The target is a STAS/SEC14 domain-containing protein.

Target sequence: MLNRKSPGGSMFPYYYKGGEIHCLKFGSMYQRYDDFLKVMIAEEEFIRSTHKQLRVWVDFYKTDLKQEGLVVFVDFLLRIQEQLVKLSIVGLSFSNVYRCKKLLKKAGITLPVQFFKDPEDAKTWLVHERA

Starting binder, a 76-residue miniprotein: MMTRREREKRAEELRRRMRAAARYISLLKERYAELVAQGPGDPEVRAALRHVARLIRLSAASYARLARELEEVLSQ

In silico complex, binder last:
Amino acid sequence: MLNRKSPGGSMFPYYYKGGEIHCLKFGSMYQRYDDFLKVMIAEEEFIRSTHKQLRVWVDFYKTDLKQEGLVVFVDFLLRIQEQLVKLSIVGLSFSNVYRCKKLLKKAGITLPVQFFKDPEDAKTWLVHERA
Amino acid sequence: MMTRREREKRAEELRRRMRAAARYISLLKERYAELVAQGPGDPEVRAALRHVARLIRLSAASYARLARELEEVLSQ
């Protein structure tokens, strides 16, 4: 199949300004933690099945994760980081950006990670040539 | 130095983390069953099954570590 939908509902492949990117749609789950976990588990399987190096952005808009949820998310990133070229994240509260940055540092994640307020900036950054 | 209040706060934190790990394991087991139903002979399904089983193992180890920490806190 040339085009398909990921478990989270993202078109795959998807091209933004000529570059292939993938969206992890983790938003609009509010405090329904089980829904987040189910989509994350399914997206991990999906990403692994692509066998591709991916430029990924994550949308957390209207999903409120606690510390424990951020830990699980960072562990997920660690498991798939060999398939990630760059990662951008939108939709986290200020406090959750702070917590996430601390967790990423503690985990030793070395891939480029950037936080944005505007999804358009997040997607634009993903397709920029590394300078 | 940990006061009684600090020990109780730590125990509560450990219980929260254990509940989160247990919930994650529960969802992984559900996913495992779903994958089996898709036909475990398919190579792609088998790869997913191995991955989910690995996640269950890693999460169970984390749960056990949290439980040991809780036992220590409660014995103070």

Every structure and binding outcome here is a computed prediction, untested by experiment.

## Mutant 1

Problem: Binder L27 rests against target D34, L37 and K38, while binder L35 and R54 graze target E45 and R79, respectively. Would L27->K, L35->R and R54->W be worth keeping?

Solution: No, predicted binding declines sharply, and no reliable bound arrangement emerges. A charge beside hydrophobic target L37 may be costly, though the mutations cannot be separated. The starting binder remains the template, our running best.

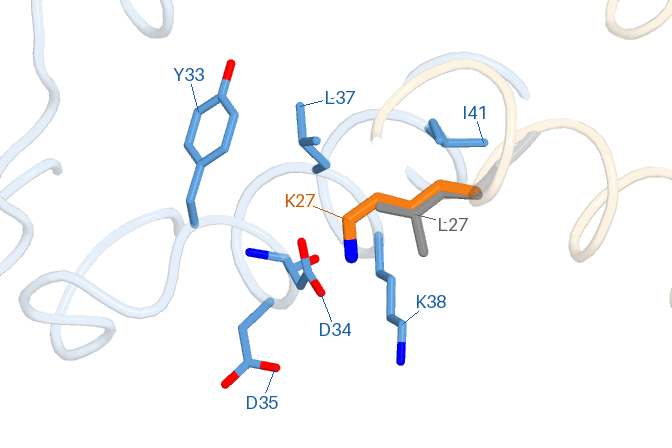
L27->K overlaid on the template's pose, with the old side chain gray, the new orange, and target Y33, D34, D35, L37, K38 and I41 blue. Throughout, dashed lines are the polar contacts of just the one model drawn; the text goes by what most predictions agree on, which may be fewer bonds.

## Mutant 2

Problem: On the binder's second helix, H51 packs against and hydrogen-bonds to target E44 and R48. How does H51->S change affinity?

Solution: It is predicted to fall steeply, leaving the binder's placement uncertain. Serine can hydrogen-bond, but is probably too short to replace the ring.

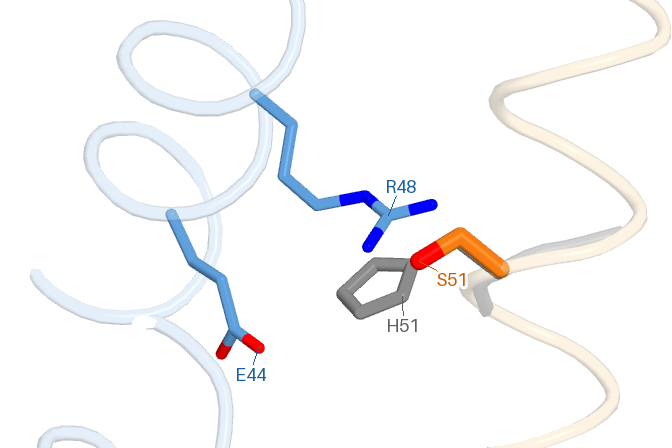
H51->S overlaid on the template's pose, beside target E44 and R48.

## Mutant 3

Problem: Binder R16 forms a salt bridge with target E68, while binder R17 and L35 brush target E68 and E45, respectively. Is combining R16->L, R17->N and L35->S harmful or helpful?

Solution: Very harmful, the prediction says. Binder L16 and N17 make only glancing contacts, S35 makes no lasting one, and H51 lets go of target E44. The lost salt bridge plausibly contributes.

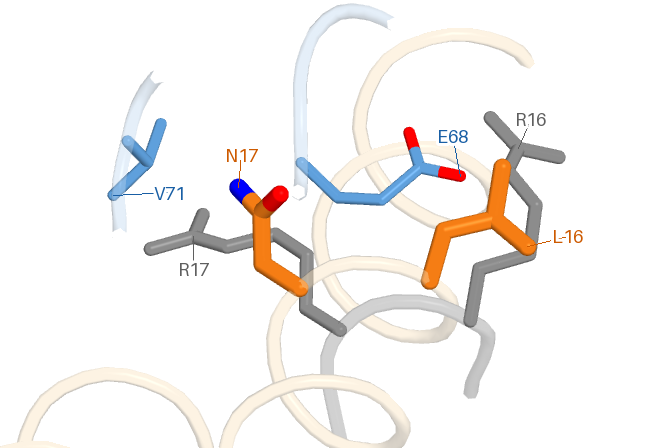
R16->L and R17->N near target E68 and V71.

## Mutant 4

Problem: Binder R17 grazes target E68, and binder L27 lies against target D34, L37 and K38. Binder R31 leans on target I41 and pairs with E45. Statement: R17->H, L27->Y and R31->K would impair recognition. True?

Solution: True, modelled recognition is badly impaired, with no convincing complex. Tyrosine may be too bulky, or lysine too short to copy arginine's contacts.

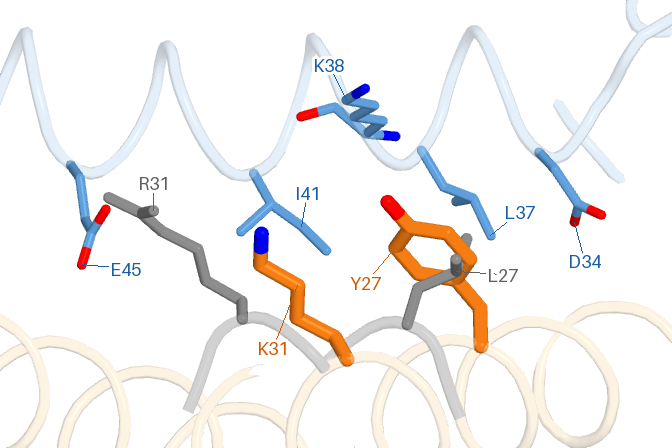
L27->Y and R31->K with target D34, L37, K38, I41 and E45.

## Mutant 5

Problem: Binder A20 touches target E68, binder L27 covers the patch around target L37, and binder L55 meets target R79. What do A20->R, L27->R and L55->D do to recognition?

Solution: Predicted recognition suffers greatly, and the binder finds no dependable position. Charging three nonpolar contact residues probably makes them harder to bury.

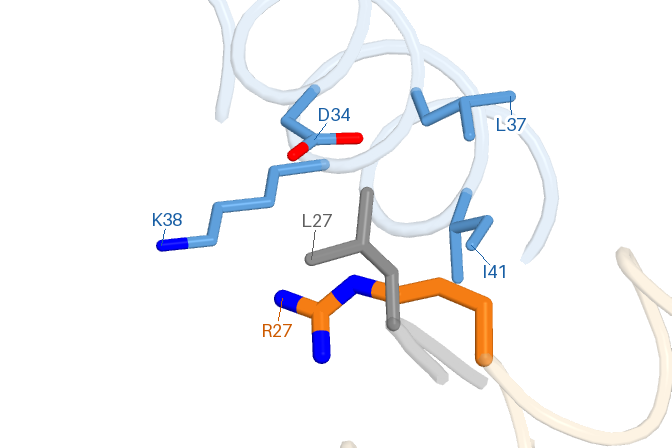
L27->R beside target D34, L37, K38 and I41.

## Mutant 6

Problem: Binder R23 forms a salt bridge with target D34, binder A47 has no stable partner, and binder H51 holds target E44 and R48. Are R23->L, A47->R and H51->R worth adopting?

Solution: No, computed binding drops heavily, without a trustworthy pose. Leucine cannot keep the salt bridge, and binder R51 might repel target R48.

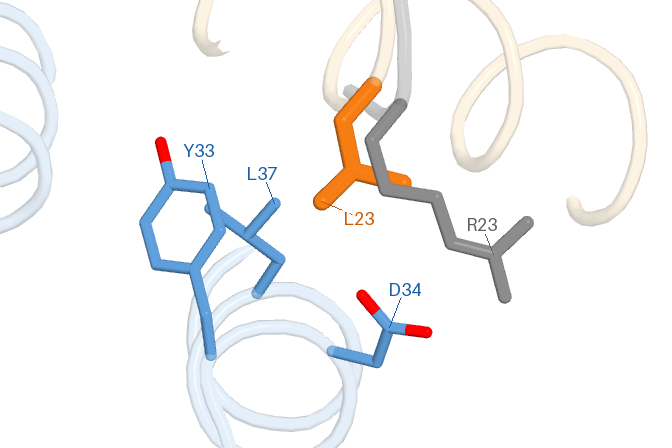
R23->L near target Y33, D34 and L37.

## Mutant 7

Problem: Binder R31 contacts target I41 and pairs with E45, while binder R17 and R54 skim target E68 and R79, respectively. How do R17->F, R31->M and R54->E change affinity?

Solution: They are expected to lower it greatly, and docking becomes uncertain. Removing three arginines may suit this acid-rich surface poorly, particularly at target E45.

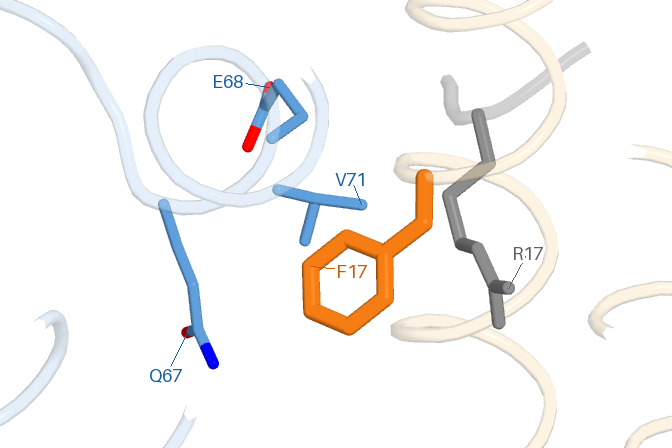
R17->F near target Q67, E68 and V71.

## Mutant 8

Problem: Binder H51 hydrogen-bonds to target E44 and R48. Is H51->G harmful or helpful?

Solution: Apparently very harmful, with no credible complex predicted. As with serine, the ring's contacts are presumably missed, and glycine may also loosen the helix.

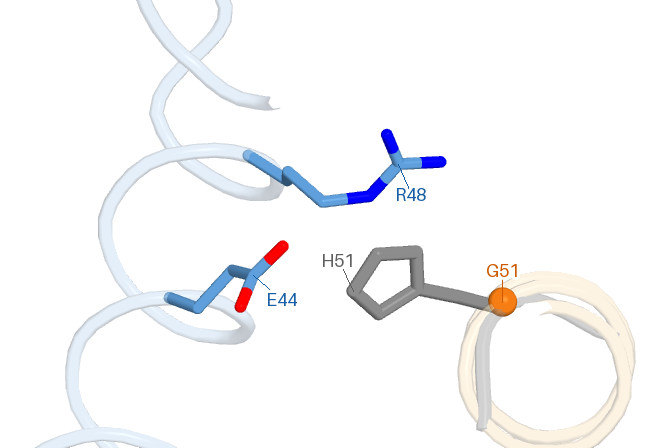
H51->G overlaid on the template's pose, beside target E44 and R48.

## Mutant 9

Problem: On the binder's first helix, A20 sits against target E68. Statement: A20->L would impair recognition. True?

Solution: Not true; predicted recognition improves greatly. Leucine keeps target E68 and also reaches Y33 and V72, probably filling hydrophobic space that alanine leaves empty. This mutant becomes the template.

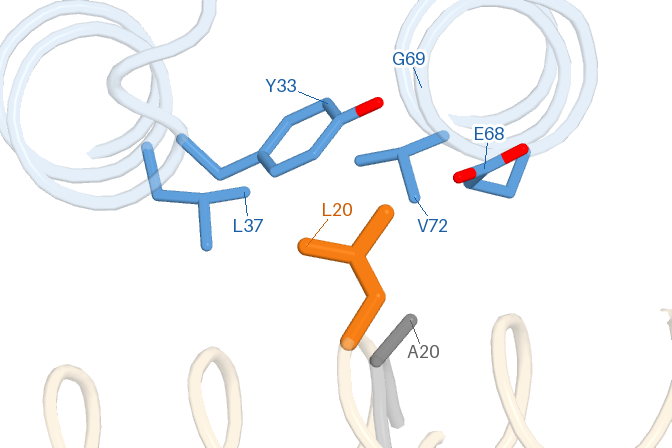
A20->L among target Y33, L37, E68, G69 and V72.

## Mutant 10

Problem: Binder L27 nestles against target D34, L37 and K38. Can you help me understand the effect of L27->H on recognition?

Solution: Modelled recognition suffers. Histidine keeps those neighbours and adds a hydrogen bond to target D34, which may not repay the cost of burying a polar ring.

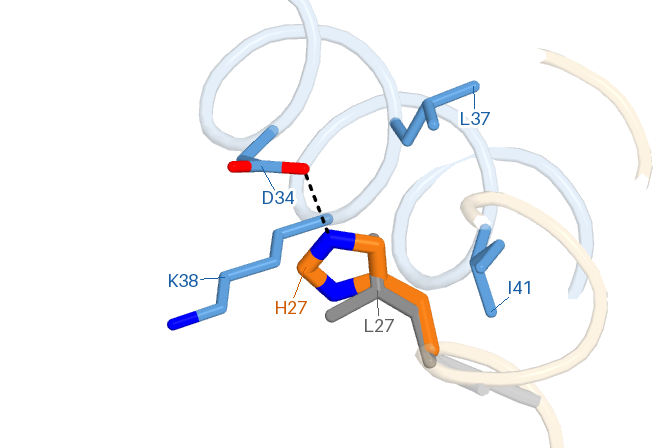
L27->H beside target D34, L37, K38 and I41.

## Mutant 11

Problem: Binder E13 makes no consistent contact, binder R23 pairs with target D34, and binder L28 rests on target I41. Would E13->A, R23->Q and L28->Y be worth keeping?

Solution: No, predicted binding declines severely, leaving no well-defined pose. Losing the charge pair or crowding target I41 could be responsible.

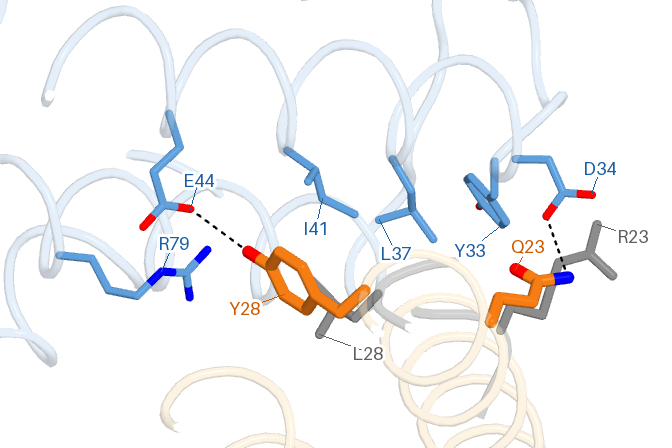
R23->Q and L28->Y with target Y33, D34, L37, I41, E44 and R79.

## Mutant 12

Problem: In this template, binder R17 lies against target E68, while binder A21 has no regular partner. How do R17->A and A21->T change affinity?

Solution: They raise predicted affinity, and both join the template. Binder A17 meets target E68 and V71, and binder T21 grazes target V72. Binder E13 and L20 gain target Q67 and L37, respectively, so the first helix may be settling more snugly. That seemingly outweighs binder R31 losing its packing, binder H51 losing its hydrogen bond to target E44, and binder R10 nearing the like-charged target K106.

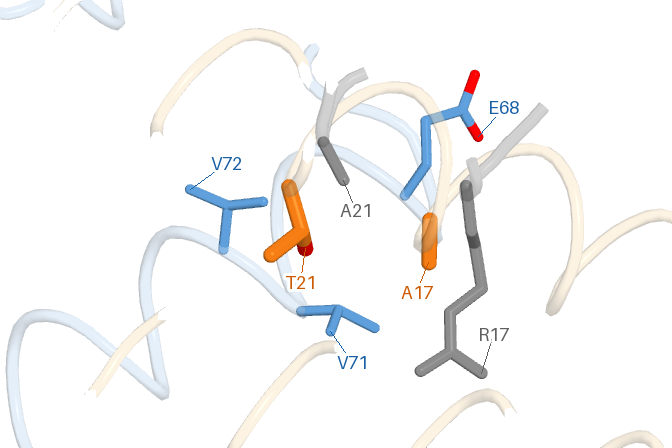
R17->A and A21->T near target E68, V71 and V72.

## Mutant 13

Problem: Binder L20 contacts target Y33, L37, E68 and V72, and binder H51 lies across target E44, E45 and R48. Is L20->F with H51->D harmful or helpful?

Solution: Strongly harmful, by prediction. Phenylalanine keeps leucine's partners and adds target G69, while aspartate only brushes target R48. A short acid facing two glutamates is the likelier culprit, though neither mutation is tested alone.

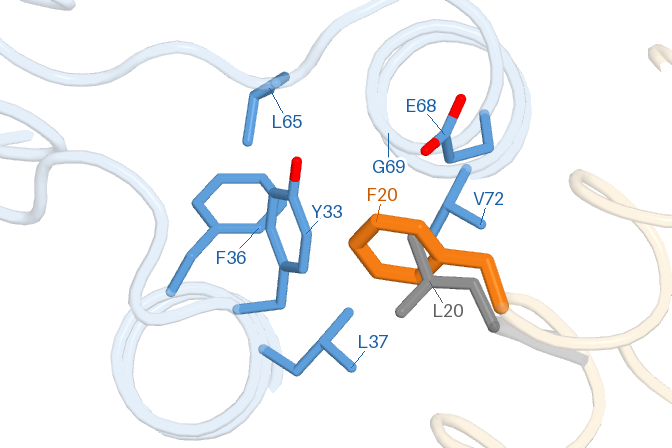
L20->F among target Y33, F36, L37, L65, E68, G69 and V72.

## Mutant 14

Problem: Binder L35 skims target E45, and binder L55 now rests on target E44. Statement: L35->Y and L55->F would impair recognition. True?

Solution: True, computed recognition is impaired. Tyrosine hydrogen-bonds to target E45, and phenylalanine spans target E44, R48 and R79. Packing against target E45 passes from binder H51 to R31. These contacts do not readily explain the decline.

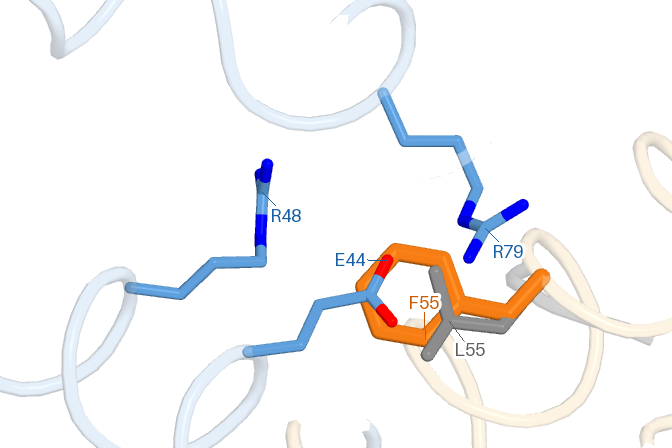
L55->F beside target E44, R48 and R79.

## Mutant 15

Problem: Binder L27 now sits against target L37, K38 and I41. What does L27->Q do to recognition?

Solution: Predicted recognition suffers badly. Glutamine hydrogen-bonds to target D34 and the backbone of D34 and K38, while binder R23 loses target L37. As with histidine, polar bonds seem a poor trade for leucine's hydrophobic fit.

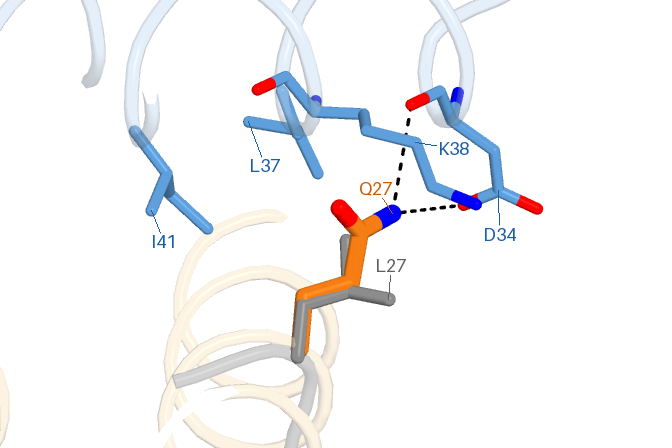
L27->Q beside target D34, L37, K38 and I41.

## Mutant 16

Problem: Binder Y24 lies among target L37, M40, I41 and R79, hydrogen-bonding to E44 and R79. Binder L55 and L66 touch target E44 and V71, respectively. Are Y24->F, L55->V and L66->I worth adopting?

Solution: Yes, predicted binding improves, and all three are kept. Phenylalanine retains tyrosine's packing without its hydrogen bonds, valine shifts to target R79, and isoleucine only grazes target V71. Binder R31 regains packing with target I41 and E45, and binder V52 reaches target E45, though binder L27 loses target I41. The hydroxyl seems dispensable, but no single mutation can take the credit.

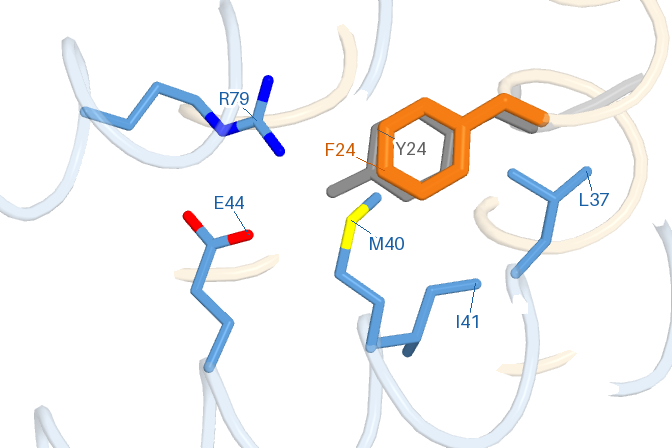
Y24->F among target L37, M40, I41, E44 and R79.

## What this target wants

The best design is mutant 16, carrying R17->A, A20->L, A21->T, Y24->F, L55->V and L66->I. Its modelled interface is confident and ranks far above the starting one.

Final sequence: MMTRREREKRAEELRRAMRLTARFISLLKERYAELVAQGPGDPEVRAALRHVARVIRLSAASYARIARELEEVLSQ

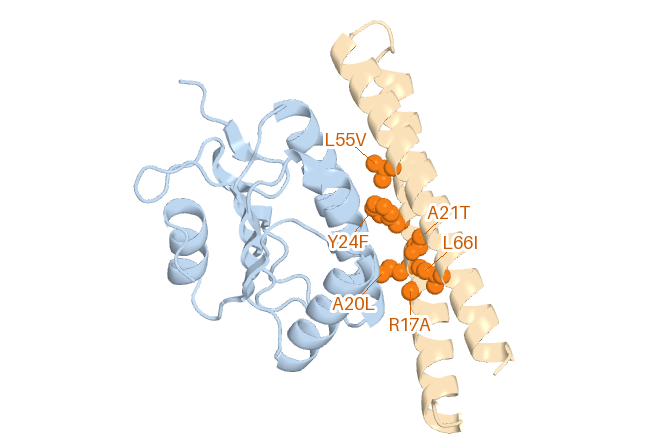
The final complex, with the target pale blue, the binder pale orange, and side chains that differ from the start as orange spheres.

The predictions favor a hydrophobic stripe along the binder's first helix. Binder L20, F24, L27 and L28 together cover target Y33, L37, M40, I41 and V72, with single mutations supporting leucine at 20 and 27. On the second helix, they favor histidine at 51, against target E44, E45 and R48.

Around this core, binder R16, R23 and R31 pair with target E68, D34 and E45, respectively. These arginines look worth preserving, and alanine looks suitable at binder position 17, although that evidence comes from combined mutations.

The predictions disfavor polar replacements at binder position 27, shrinking position 51, and combinations that replace those arginines. Extra hydrogen bonds or larger rings are no guarantee of better modelled binding.